# Side-chain edits in a minibinder against a STAS domain-containing protein

The target was a STAS domain-containing protein from Alphaproteobacteria.

Target sequence: MSVIVEGGTIRLVGLCPVEDAEPLLSALQDDPTRAVDVSGLESAHFAVIQLLTLFAATVEGEFPDPFLRTLCLQSLATGAGRANPV

Starting binder sequence: SEEIEAARRYLEEYRKFPEALEVAKRIYRREVRRRGGEPSEEGERRLDRIKDRVEEIADEGLREIEEGGSPRVLERIRERLLETMEELMRVIQ

Structure prediction before any mutation:
Amino acid sequence: MSVIVEGGTIRLVGLCPVEDAEPLLSALQDDPTRAVDVSGLESAHFAVIQLLTLFAATVEGEFPDPFLRTLCLQSLATGAGRANPV
Amino acid sequence: SEEIEAARRYLEEYRKFPEALEVAKRIYRREVRRRGGEPSEEGERRLDRIKDRVEEIADEGLREIEEGGSPRVLERIRERLLETMEELMRVIQ
Repeated sequence: MSVIVEGGTIRLVGLCPVEDAEPLLSALQDDPTRAVDVSGLESAHFAVIQLLTLFAATVEGEFPDPFLRTLCLQSLATGAGRANPV
Repeated sequence: SEEIEAARRYLEEYRKFPEALEVAKRIYRREVRRRGGEPSEEGERRLDRIKDRVEEIADEGLREIEEGGSPRVLERIRERLLETMEELMRVIQ
């Protein structure tokens, strides 16, 4: 299990293939204020990264993976973290 | 290097699991309906095109890394991925 829901935090651990996108989406839909802890995320499918960009109110920790870290920082800078500015 | 290996891993994972489109379409429909609208065929077609583009970026990126990965190659791959992320956000938002 790579997507672990712990109350107000969703923990991503190890490799998160595309199959983890649906559990992550469900956890964010259940409580959109949940923070997502990426400190244990070694690898992730692009779909998982897109969900973080679109729906995660708070991303906690630092990506261990340097490619993902740079990609996600650049994606977040372009307007991530808000479902709608209204 | 470590970053080149990380990039290869992400591109290979994407190629193995093409179900991202179904996830993106569910997100699109949910978000449009949350704002009081209705999903459109144009929005769905844009998502299809984005999926095709990301697959193309992954195939080309893996080839470029195999031919000699460098920081410049990684920058180009990230830029292409970011462009598709921005388009996806525009379709969904």

Every structure here, like every gain, loss or tie in binding, was computed rather than measured.

## 1. R30Y

R30, in the binder's helix 2, only grazed target L25 and Q29. Predicted binding after R30Y: about the same. The tyrosine rested against target Q29 and F55, but binder I27 lost target L25, and binder R78 and M85 lost target L71. These changes may have cancelled out. The starting design remained the current lead.

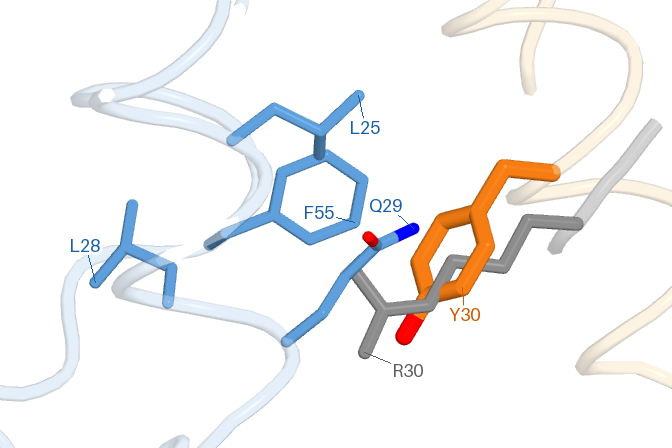
R30Y beside target L25, Q29 and F55, with the old side chain gray, the new one orange and target residues blue. Dashes in these pictures mark polar contacts in a single prediction; only those that persist from model to model count as bonds in the text.

## 2. E13S

E13, in binder helix 1, lay at the fringe of target P17, S43 and H45. With E13S present, the binder's modelled hold stayed much as it was, and the edit was not kept. The serine brushed target A44 and H45, while binder I77 lost target F67. Neither side chain seemed to contribute much.

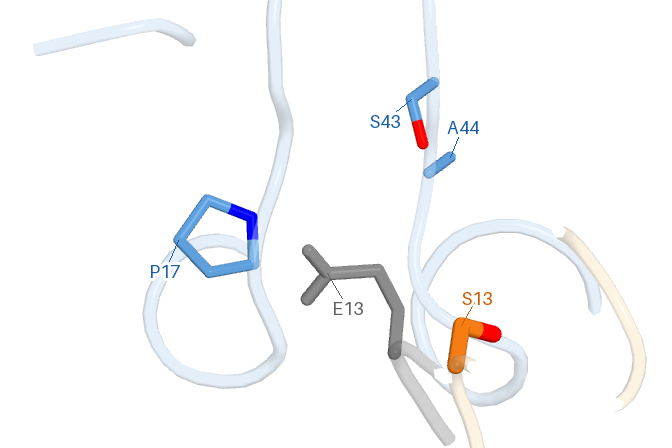
E13S with target P17, S43 and A44.

## 3. M89R and Q93V

Binder M89, in helix 4, lay against target L54, and the binder's terminal Q93 grazed target L54 and R82. The prediction was that M89R with Q93V strengthened binding, and this variant became the current lead.

R89 kept the contact with target L54, presumably through its aliphatic stem, and V93 touched that leucine lightly. Binder M85 lost target I49. These contacts did not explain the gain, and neither edit was tested alone.

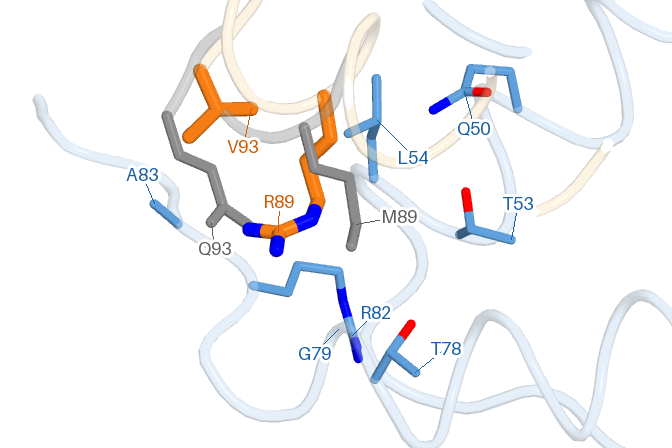
M89R and Q93V near target T53, L54 and R82.

## 4. A20Y

A20, in binder helix 2, scarcely reached target V18 and H45. Computed affinity after A20Y: essentially unchanged, so the current lead stood. The ring settled against target H45 and A47, while binder R30 lost target L25. There appeared to be room for a large residue here, but little reward.

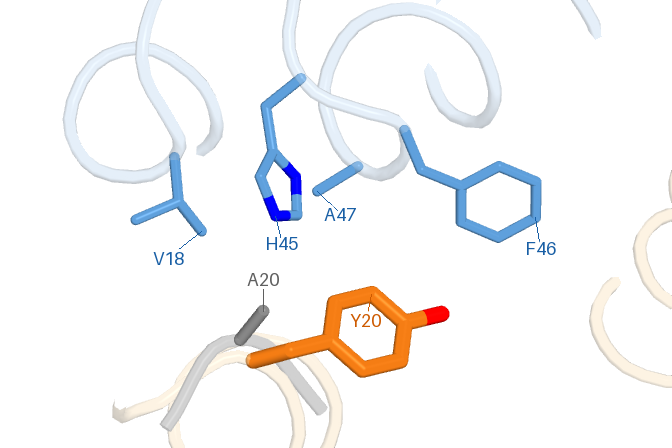
A20Y with target V18, H45, F46 and A47.

## 5. E3H and R35V

Binder E3, in helix 1, leaned on target P66 and F67, whereas binder R35, in helix 2, had no lasting target contact. Predicted outcome for E3H with R35V: loss of affinity. Both edits were dropped.

H3 kept target P66 but not F67, and binder R78 also lost that phenylalanine. V35 stayed off the interface. Poorer coverage of target F67 was a plausible cause, although the trial did not separate the edits.

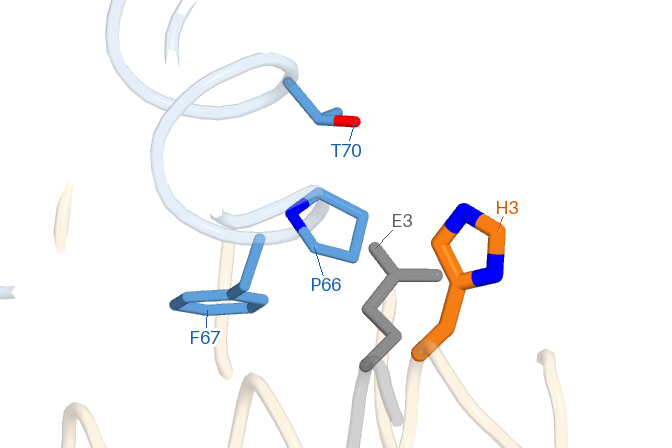
E3H beside target P66, F67 and T70.

## 6. Y10W and R35F

Binder Y10, in helix 1, sat among target F46, F67, L68 and L71, while binder R35 had no steady partner on the target. The Y10W and R35F variant was expected to bind about as well as the current lead and was not kept.

W10 retained those contacts except L71 and hydrogen-bonded to the backbone of target A44. F35 did not engage the target, and binder R9 lost its salt bridge to target D65. The hydrophobic patch apparently accepted either aromatic at binder position 10.

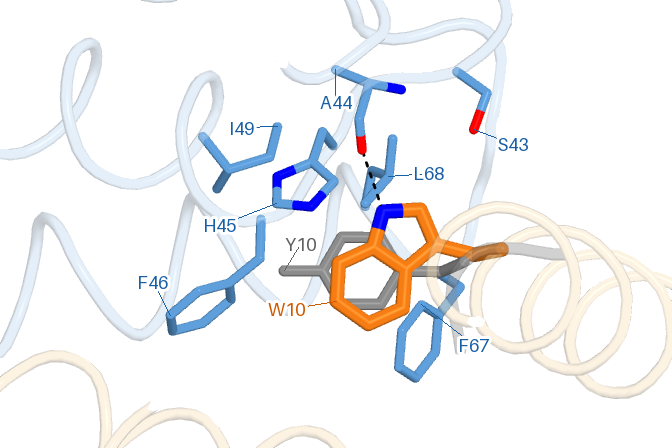
Y10W among target A44, F46, F67 and L68.

## 7. E13L and I27W

Binder E13 brushed target H45, and binder I27, in helix 2, rested on target L25 and L51. Predicted binding after E13L with I27W: sharply reduced. The pair was discarded.

The variant could not be placed reliably on the target, so its contacts were unknown. Since position 13 had tolerated serine, crowding of the target leucines by tryptophan seemed the likelier cause, though E13L could not be excluded.

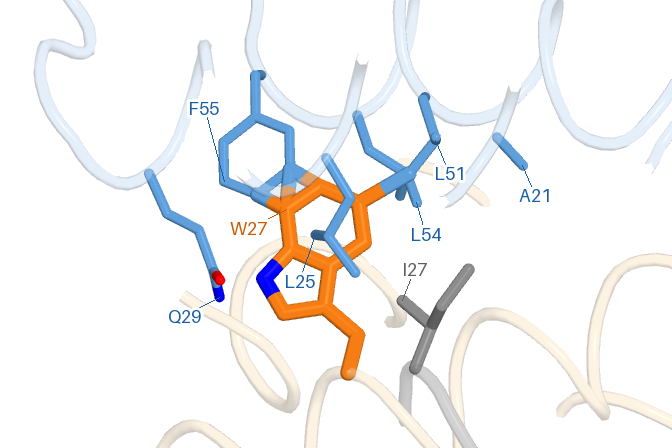
I27W with target A21, L25, L51 and F55.

## 8. R15M

R15, in the loop after binder helix 1, made no persistent contact with the target. With R15M present, the modelled hold tightened, and the variant became the current lead.

M15 lay against target F46. Binder Y10 gained hydrogen bonds to the backbone of target A44 and F46, and binder E3 gained a hydrogen bond to target T70. In exchange, binder E3, R9 and Y10 lost target F67, D65 and L71, respectively. A flexible, nonpolar methionine suits an aromatic surface, and it may also have helped seat the nearby tyrosine.

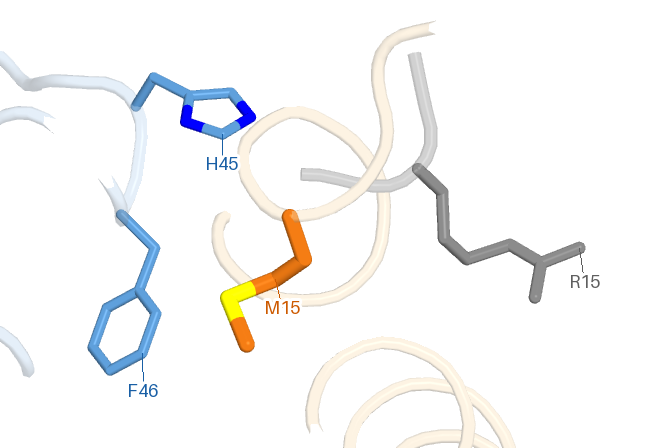
R15M near target H45 and F46, with the old binder laid onto the new pose.

## 9. A7K and Y14L

Binder A7, in helix 1, sat against target F67. Binder Y14, in the following loop, covered target S43, A44 and H45 and shared a backbone-to-backbone hydrogen bond with target F46. The prediction was that A7K with Y14L greatly weakened binding, and neither edit was kept.

No dependable bound structure emerged. Lysine may have forced bulk and charge against target F67, or leucine may have supported the loop less well than a flat ring. The trial could not distinguish these explanations.

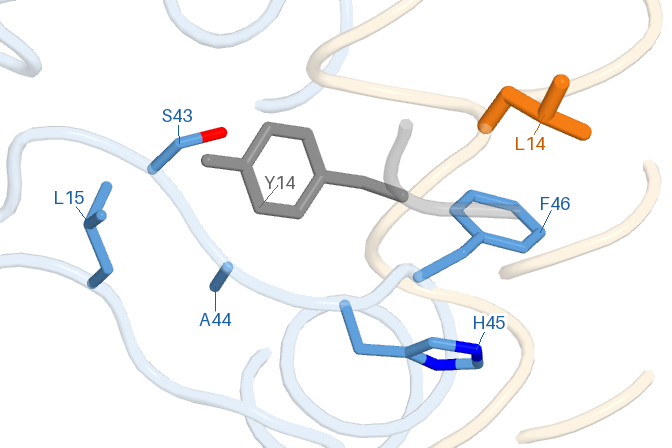
Y14L near target S43, A44, H45 and F46, with the variant laid onto the earlier design's pose.

## 10. L81S

L81, in binder helix 4, nestled among target F46, F67 and L71. Computed affinity after L81S: much reduced, so leucine stayed.

The serine only skimmed target L71. The hydrogen bonds that binder E3 and Y10 had gained in trial 8 disappeared, and the contacts lost in that trial returned. A small polar residue probably left the hydrophobic cluster underfilled, with effects reaching binder helix 1.

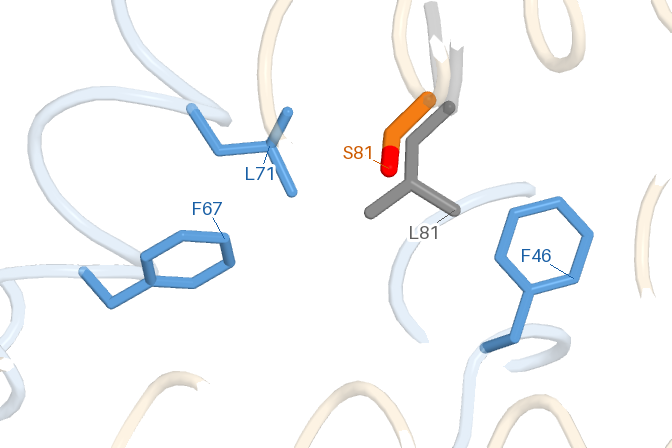
L81S among target F46, F67 and L71.

## 11. F17S

F17, in the loop before binder helix 2, rested on target H45. Predicted outcome for F17S: gain of affinity. The variant became the current lead.

S17 made only faint contact with target V18 and H45, so the contacts did not account for the gain. A small polar residue may simply have suited this loop better than a bulky ring.

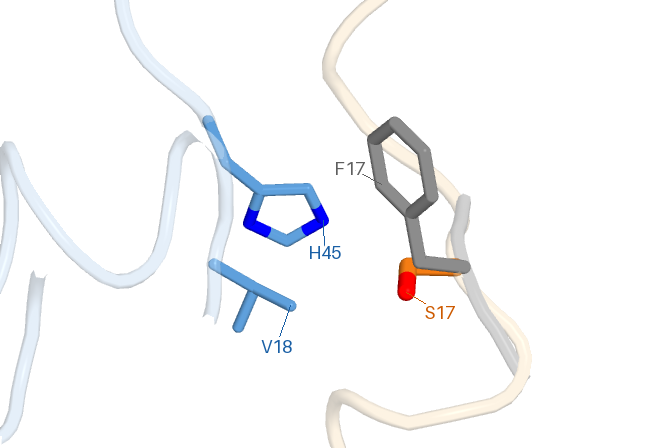
F17S beside target V18 and H45.

## 12. A6I and L81M

Binder A6, in helix 1, touched target P66, and binder L81 sat among target F46, F67 and L71. The A6I and L81M variant was expected to be far less able to bind and was set aside.

I6 met target D65 instead of P66, and M81 kept target F46 and L71 but lost F67. Binder V23 gained target A47, but binder E3 lost its hydrogen bond to target T70, and binder Y10 lost both its hydrogen bond and its packing with target A44. Either edit could have unsettled helix 1, the isoleucine by its bulk or the methionine by its different shape.

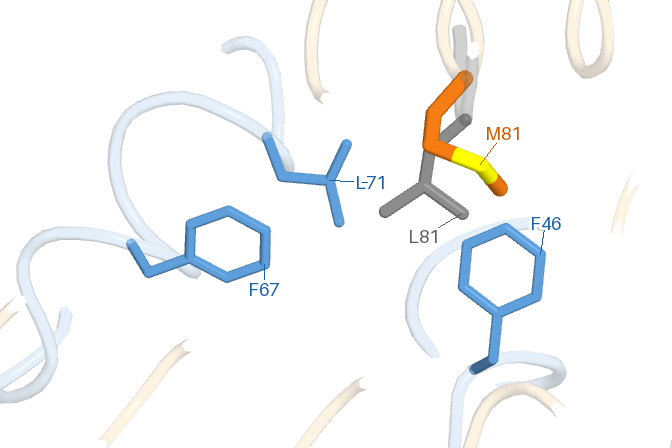
L81M among target F46, F67 and L71.

## 13. A20Y

Binder A20 still grazed target V18 and H45, now with M15 and S17 in the neighbouring binder loop. Predicted binding after A20Y: about level with the current lead, which was retained.

Y20 lay against target H45 and A47 and hydrogen-bonded to target Q50, while binder S17 gained firmer contact with target H45. The new bond may only have repaid the cost of stripping water from its partners.

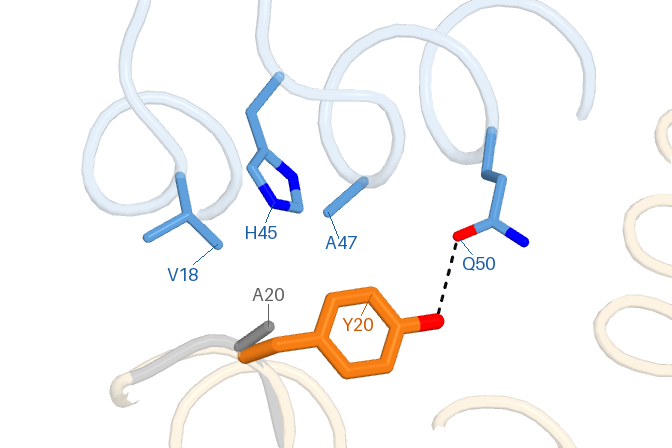
A20Y with target V18, H45, A47 and Q50.

## 14. E31V

E31, in binder helix 2, hydrogen-bonded to target Q29 and lay against target F55. With E31V present, the binder's hold was predicted to tighten, and this became the current lead.

V31 touched both L25 and F55 of the target, and binder R34 gained a hydrogen bond to the backbone of target Q29. Valine probably matched this nonpolar patch better than a carboxylate, with the arginine supplying a replacement polar link.

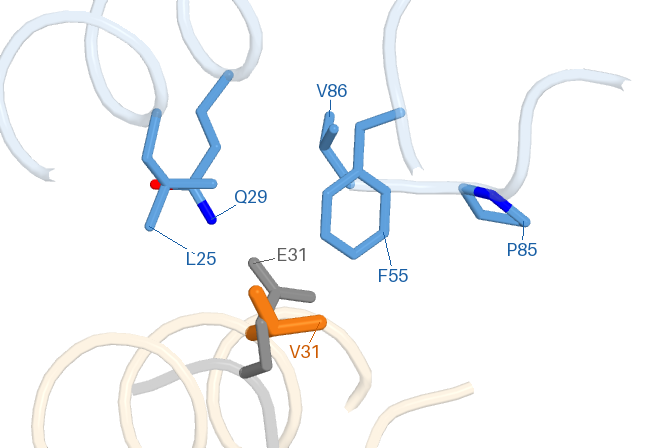
E31V beside target L25, Q29 and F55.

## 15. A20Y

In the design carrying V31, binder A20 remained at the edge of target V18 and H45. The prediction was that A20Y left binding about unchanged, and alanine was retained. The tyrosine again met target H45 and A47 and hydrogen-bonded to target Q50, while binder I27 lost target E22. Added contact here seemed to bring no net benefit in any background tried.

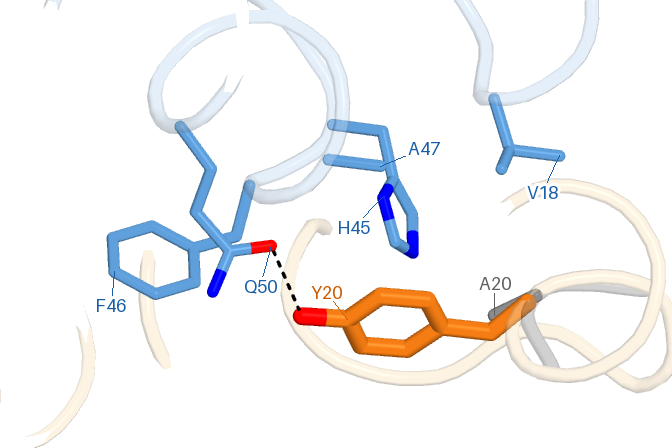
A20Y near target H45, F46, A47 and Q50.

## 16. K16F, V54S and T84A

Binder loop residue K16 brushed target H45. Binder V54, in helix 3, rested on target F46, which binder T84, in helix 4, only grazed. Computed affinity after K16F, V54S and T84A: little changed. None was carried forward.

F16 still only brushed target H45, S54 kept target F46, and A84 lightly touched target Q50. Binder Y10 lost its packing against target F46. The edited positions looked tolerant, although opposing effects could have been hidden.

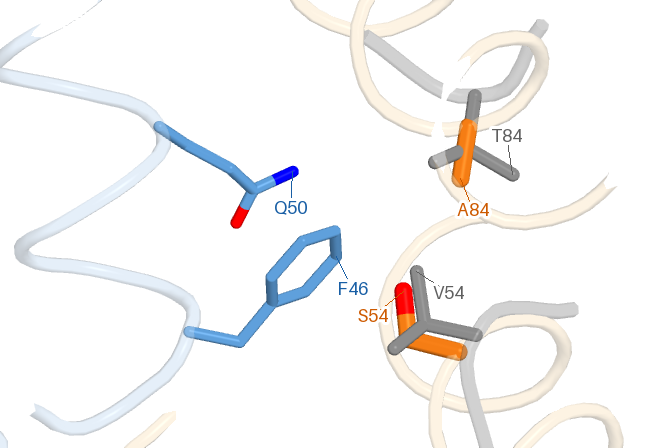
V54S and T84A with target F46 and Q50.

## 17. Y14F, R78H and L88F

Binder Y14 covered target S43, A44 and H45, with its backbone bonded to that of target F46. In binder helix 4, R78 lay along target F67, T70 and L71 and hydrogen-bonded to target Q74, while L88 touched target Q50 and L54. Predicted outcome for Y14F, R78H and L88F together: gain of affinity. The variant became the current lead.

F14 kept the tyrosine's contacts and added target L15. H78 kept the arginine's packing but hydrogen-bonded to the backbone of target F67 instead, and F88 added target L51. Binder I77 gained target F67, binder L82 and E86 gained target A80, and binder I27 lost target A21 and E22. Broader nonpolar coverage may explain the gain, but no single edit could be credited.

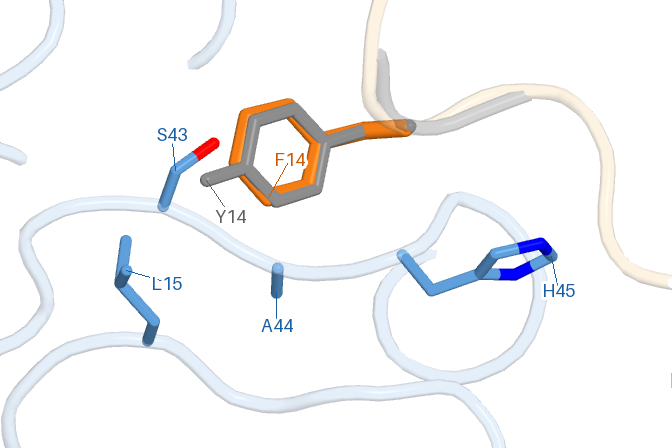
Y14F with target L15, S43, A44 and H45.

## Final design and what the predictions favored

The best design came from trial 17 and was predicted to bind far better than the start. It carried Y14F, R15M, F17S, E31V, R78H, L88F, M89R and Q93V.

Final binder sequence: SEEIEAARRYLEEFMKSPEALEVAKRIYRRVVRRRGGEPSEEGERRLDRIKDRVEEIADEGLREIEEGGSPRVLERIHERLLETMEEFRRVIV

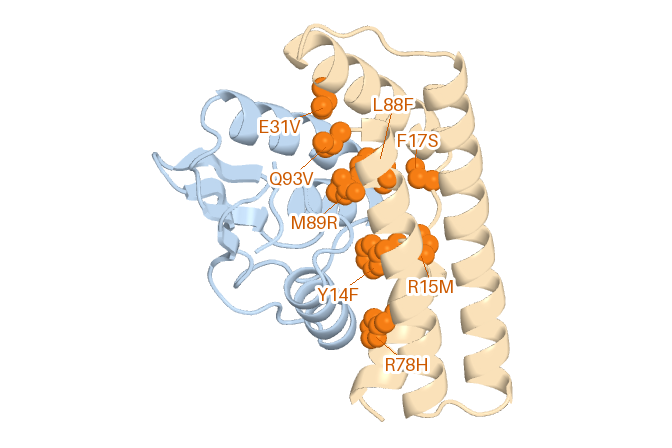
The whole final complex, with the target pale blue, the binder pale orange and side chains that differ from the start as orange spheres.

The predictions favored close nonpolar coverage of target F46, F67 and L71. The binder supplied it with leucine at 81, an aromatic at 10 and methionine at 15, supported by A7, I77, H78 and M85. In the binder loop, an aromatic at 14 lay along target S43 to H45, and serine was preferred to phenylalanine at 17. Hydrogen bonds from binder Y10 and F14 to the target backbone, and from binder E3 to target T70, bordered this core.

At the second patch, target L25, L51, L54 and F55, the favored design used hydrophobic binder residues I27, V31, F88 and I92, with valine outperforming glutamate at 31. Binder arginines made the surrounding polar links, including a salt bridge from R26 to target E22.

The predictions argued most directly against serine at binder position 81. They also disfavored the pairs E13L with I27W, A7K with Y14L, and A6I with L81M, each of which enlarged a residue already in contact, and less strongly E3H with R35V. Tyrosine at binder position 20 or 30 made new contacts without improving predicted binding.